Target, an AraC-type DNA-binding protein from Bacillota (possibly one domain of it): MNEYTYRQLAIARDILLSNLENSPSLLELSRAISINDCTLKKGFKALYGNTVYGFIREQRLEKAYKLLVVNNCSVTQSAHAVGYNNLSHFARSFREKFGVSPGTLVSH

Starting binder, a 125-residue nanobody numbered sequentially along its chain: DVQLVESGGGSVQAGGSLRLSCAASGKTSSLRVMGWFRQAPGKEREGVAAGLTGFNVSYYADSVKGRFTVSLDNAENTVYLQMNSLKPEDTALYYCAAGNVLSRPFLEPEGYDYWGQGTQVTVSS

The starting site was a largely helical surface around target I11, D14 and I15. In the binder's CDR2, L52 lay against target I15, F55 covered target I15, P24 and A32, and V57 rested on target D14 and I15. Binder Y59 hydrogen-bonded to target D14, and N56 made a backbone hydrogen bond with target N19. From CDR3, L102, R104 and F106 surrounded target I11, with R104 also forming a salt bridge to target D14. All structures and binding effects described here were computed by prediction, and none was measured in a laboratory.

Substitutions were made in the binder, always on the current lead, which at first was the starting sequence. N56→I/Y59→F/R104→H was predicted to bind much more weakly, and the complex could not be modelled with confidence. Three polar contacts were disturbed together: phenylalanine lacks the tyrosine hydroxyl that can bond to target D14, histidine is mostly uncharged, and isoleucine put a hydrocarbon beside target N19. Their separate effects were unknown.

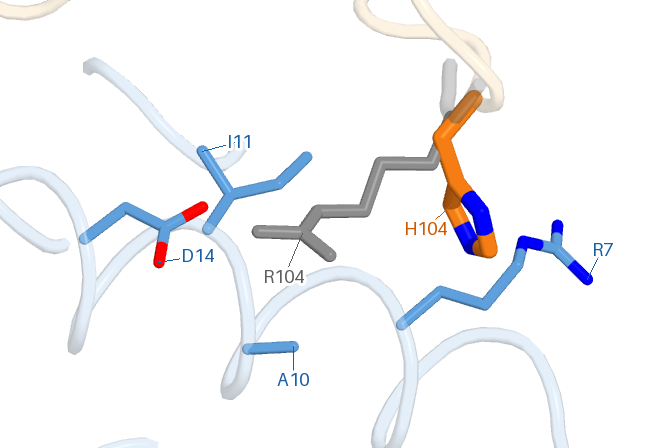
R104→H laid onto the earlier pose near target R7, A10, I11 and D14, with the old side chain gray, the new one orange and target residues blue. Each close-up shows one of several predicted models, with close polar atoms joined by dashes; the text follows the consensus of the predictions, so the two can differ.

Y59→H alone was predicted to weaken binding greatly, again leaving no reliable pose. Tyrosine had both rested against target D14 and hydrogen-bonded to it. Histidine can donate a hydrogen bond too, but it is shorter, so the position probably needed tyrosine's reach as well as its polar tip.

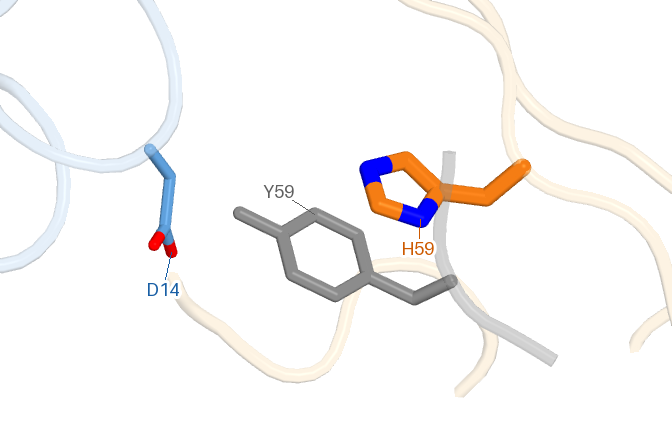
Y59→H beside target D14.

Much weaker binding was also predicted for L52→S/F55→Y/R104→K, whose placement on the target was uncertain. Serine removed most of the side chain that had met target I15, tyrosine added a hydroxyl to the ring over target P24 and A32, and lysine kept the charge near target D14 in a different shape. Losing nonpolar cover on target I15 was one plausible cause.

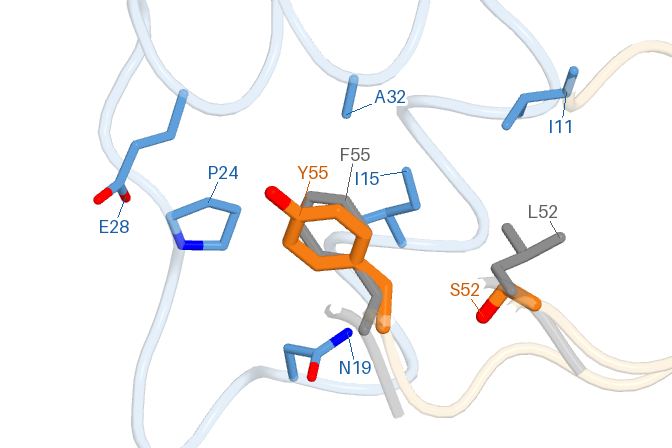
F55→Y and L52→S with target I11, I15, N19, P24, E28 and A32.

The N56→D/F106→Y design was predicted to bind far more weakly and gave no dependable model. Both changes were small in shape, but aspartate brought a negative charge next to target N19, and tyrosine added a polar group to the ring touching target I11. Either could have been costly if shielded from water without a partner.

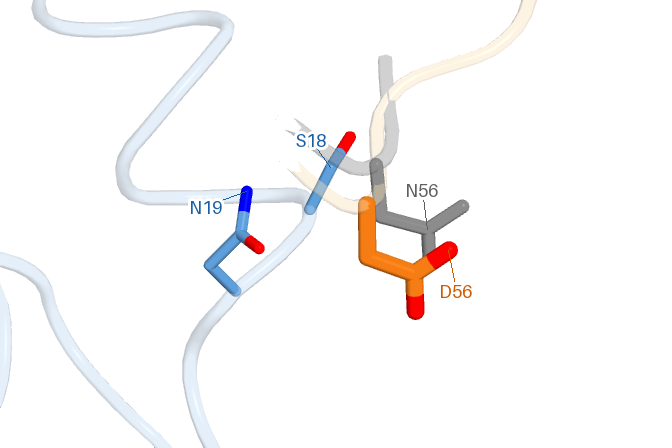
N56→D near target S18 and N19.

G54→N left predicted binding about the same. Neither residue made a steady contact with the target, so this CDR2 position seemed able to hold a side chain without profiting from it. The current lead was kept.

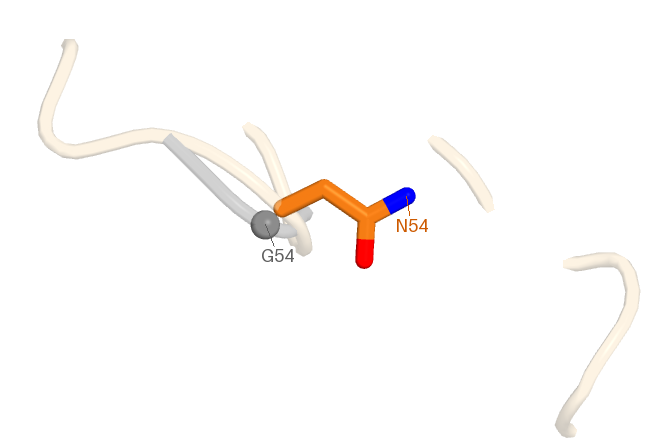
G54→N, with no target residue close enough to be drawn.

With L52→M/N56→S/Y59→N, the binder was predicted to bind much more weakly, and no trustworthy pose emerged. Methionine offered target I15 a more flexible partner, and serine shortened the side chain by target N19. Asparagine at 59 is even shorter than histidine, so a failure to reach target D14 would fit, although it was not isolated here.

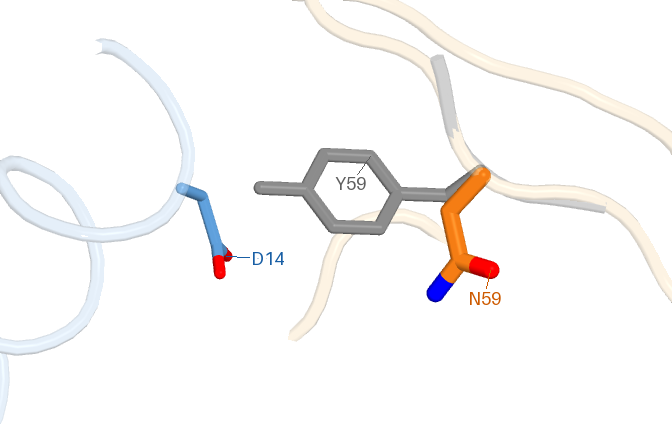
Y59→N laid onto the earlier pose beside target D14.

L102→I/R104→G was predicted to bind more tightly and became the current lead. Leucine had met only target I11, whereas isoleucine touched both target I11 and A32 and made a backbone hydrogen bond with target Q8. Glycine merely grazed target R7, Q8 and I11, so the salt bridge to target D14 was gone, as was the bond from binder N56 to target N19. Neither was therefore essential. Removing the bulky arginine may have let CDR3 settle differently, but the gain belonged to the pair.

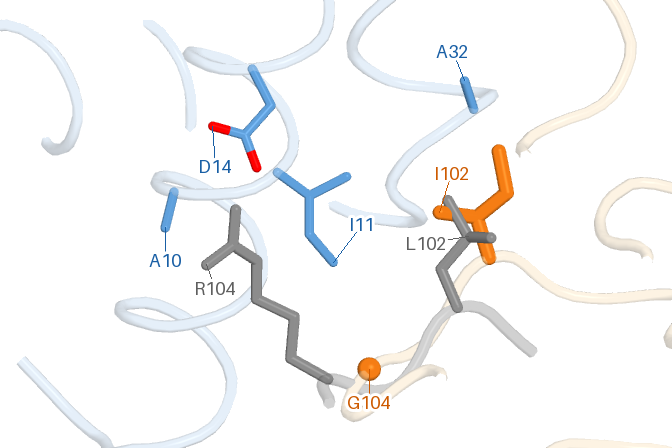
L102→I and R104→G with target A10, I11, D14 and A32.

S103→L/L107→F/P109→V was predicted to strengthen binding, and all three CDR3 substitutions were carried forward. Serine had only brushed target Y4 and Q8, while leucine lay against target Y4, a natural match of aliphatic chain and aromatic ring. Binder G104 gained a backbone hydrogen bond with target Q8, and binder P105 came to rest on target R7. Positions 107 and 109 had no steady contact before or after, but could have helped by shaping the loop.

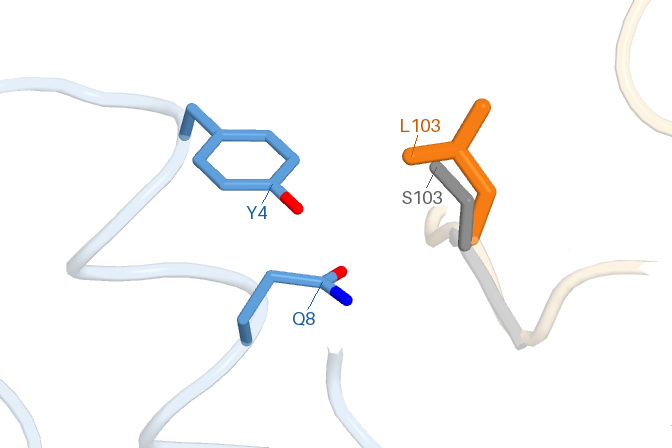
S103→L next to target Y4 and Q8.

Predicted binding hardly changed with V101→R, which was not adopted. Valine had made only a glancing contact with target S34, and arginine found no lasting partner. The position appeared to sit at the rim, where a charged side chain could stay in water.

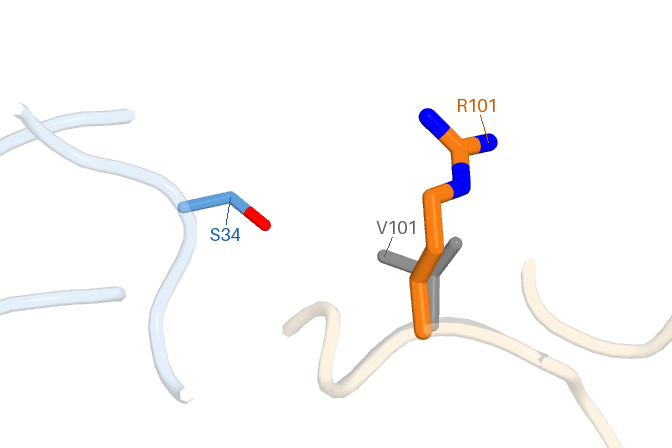
V101→R near target S34.

I102→F was predicted to weaken binding sharply. Phenylalanine kept the contact with target I11 and the backbone bond with target Q8, but no longer touched target A32, and binder G104 lost its own bond with target Q8. The ring was probably too bulky for a space that had accepted leucine and isoleucine, and may have displaced the neighbouring backbone.

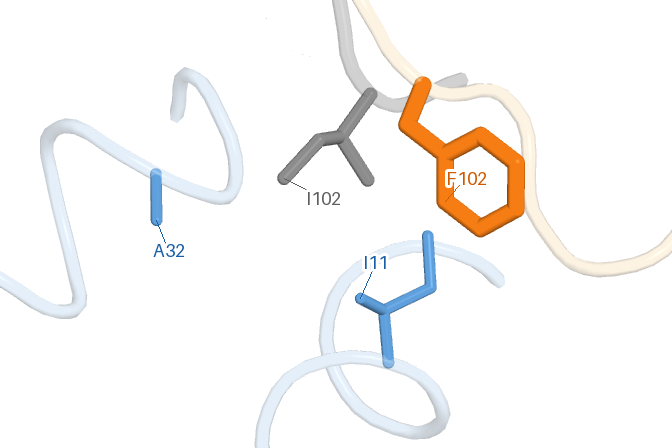
I102→F with target I11 and A32.

The F55→W design was predicted to bind more tightly and took over as the current lead. Tryptophan retained the contacts with target I15, P24 and A32 and added a backbone hydrogen bond with target N19. As this was a single substitution, the gain could be assigned to it. The larger ring probably covered the nonpolar patch more fully, and its NH offered a hydrogen-bond donor that phenylalanine lacks.

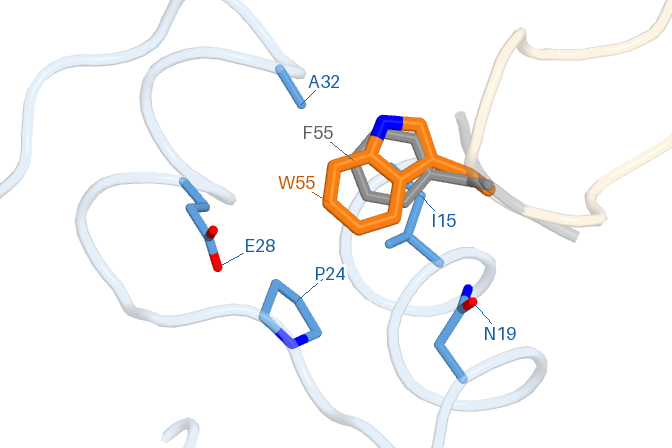
F55→W among target I15, N19, P24, E28 and A32.

For L52→M/N56→D, the prediction was much weaker binding, with no well-defined pose. Leucine had been in contact with target I15, while asparagine only skimmed target S18 and N19. Each replacement had already appeared in a design that fared badly, but never alone, so the loss could have come from methionine's shape, aspartate's charge or both.

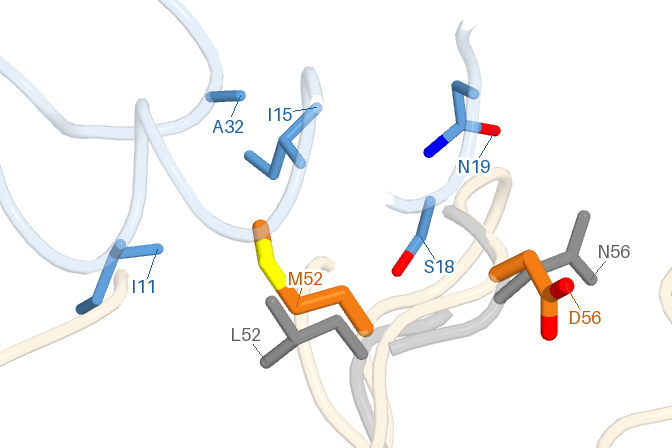
L52→M and N56→D with target I11, I15, S18, N19 and A32.

G54→N/V101→R/G111→N was predicted to bind far more weakly and could not be placed reliably. The contacts did not explain this, since only V101 had even grazed the target, at S34. The first two substitutions had each been neutral on earlier leads. CDR3 may have needed glycine's backbone freedom at 111, or the changes may have clashed with each other or with the newer lead.

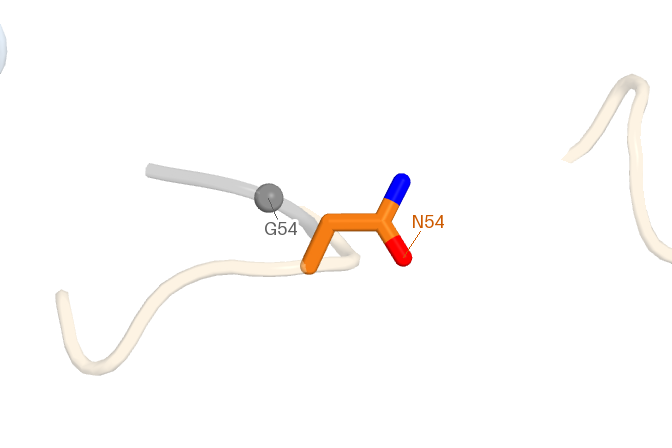
G54→N laid onto the earlier pose, with no target residue close enough to be drawn.

P105→K was predicted to bind about as tightly as the current lead, which stayed in place. Lysine lay against target R7 as proline had, but brought like charges together. Backbone hydrogen bonds appeared from binder N56 to target S18 and from binder L103 to target R7. Those from binder W55 to target N19 and binder G104 to target Q8 disappeared, along with the L103 contact on target Y4. These gains and losses may have roughly cancelled.

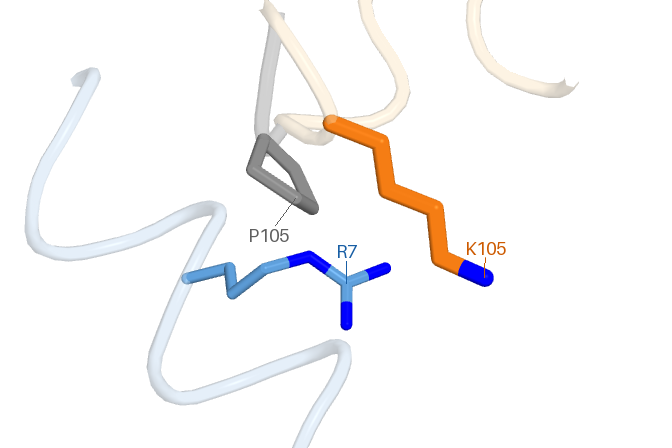
P105→K beside target R7.

V57→S/L103→K was predicted to weaken binding greatly. Serine kept only faint contact with target D14 and I15, where valine had sat snugly, and lysine left target Y4 to brush target Q8 and I11. Binder W55 also lost its bond with target N19. New contacts did not compensate: binder R32 touched target A32, binder I102 bonded backbone to backbone with that same alanine, and binder N56 regained its bond with target N19. Giving up two nonpolar contacts at once was the likely cost.

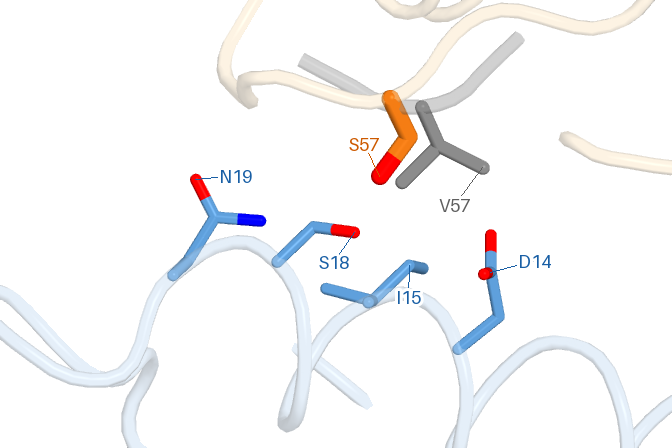
V57→S with target D14, I15, S18 and N19.

Far weaker binding was predicted for L52→F/W55→M/L103→M, and its pose was unresolved. All three residues stayed hydrophobic, but phenylalanine added bulk at target I15, methionine removed the broad ring over target I15, P24 and A32, and a flexible chain replaced the leucine on target Y4. This suggested that shape mattered as well as hydrophobicity.

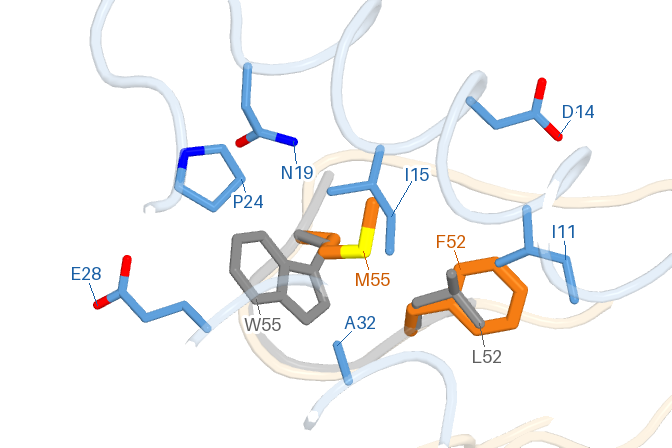
W55→M and L52→F laid onto the earlier pose with target I11, D14, I15, N19, P24, E28 and A32.

W55→F/N56→Y/F106→I was predicted to bind much more weakly. Phenylalanine at 55 still covered the same patch but lacked the bond with target N19, undoing the earlier gain. Isoleucine at 106 made no steady contact where the ring had met target I11, and binder L103 came away from target Y4. A new backbone hydrogen bond between binder Y56 and target S18 did not appear to offset these losses.

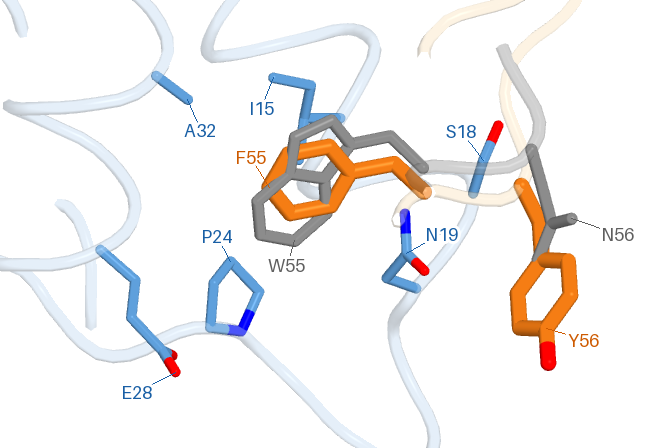
W55→F and N56→Y with target I15, S18, N19, P24, E28 and A32.

The best design overall carried F55→W/L102→I/S103→L/R104→G/L107→F/P109→V. It was predicted to bind far more tightly than the starting nanobody, with a confidently modelled interface.

Its sequence was: DVQLVESGGGSVQAGGSLRLSCAASGKTSSLRVMGWFRQAPGKEREGVAAGLTGWNVSYYADSVKGRFTVSLDNAENTVYLQMNSLKPEDTALYYCAAGNVILGPFFEVEGYDYWGQGTQVTVSS

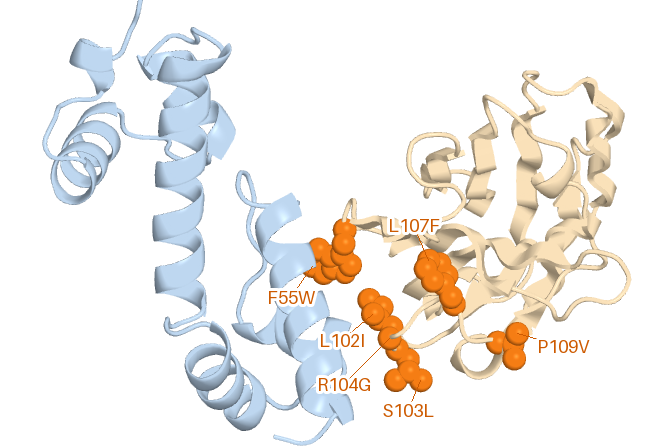
The whole final complex, with the target pale blue, the binder pale orange and the side chains that differ from the start as orange spheres.

Taken together, the predictions favored close nonpolar cover of target I11, I15, P24 and A32, edged by hydrogen bonds. In CDR2, the clearest preferences were tryptophan at 55, spanning the patch and bonding with target N19, and tyrosine at 59, long enough to reach target D14. Compact aliphatic residues at 52 and 57 completed the cover of target I15, though they were only ever changed alongside other positions.

In CDR3, the predictions favored isoleucine at 102 between target I11 and A32, paired with glycine at 104, whose backbone bonded with target R7 and Q8 in the best design. Leucine at 103 on target Y4 and phenylalanine at 106 on target I11 were also favored, with support only from combined substitutions. Position 105 accepted either proline or lysine against target R7, and the salt bridge to target D14 was dispensable.

The predictions argued most directly against a shorter residue at 59 and an aromatic ring at 102. They also counselled caution about replacing nonpolar contact residues with polar ones, altering binder L52 or N56, or assuming that substitutions tolerated singly would stay harmless in combination with others.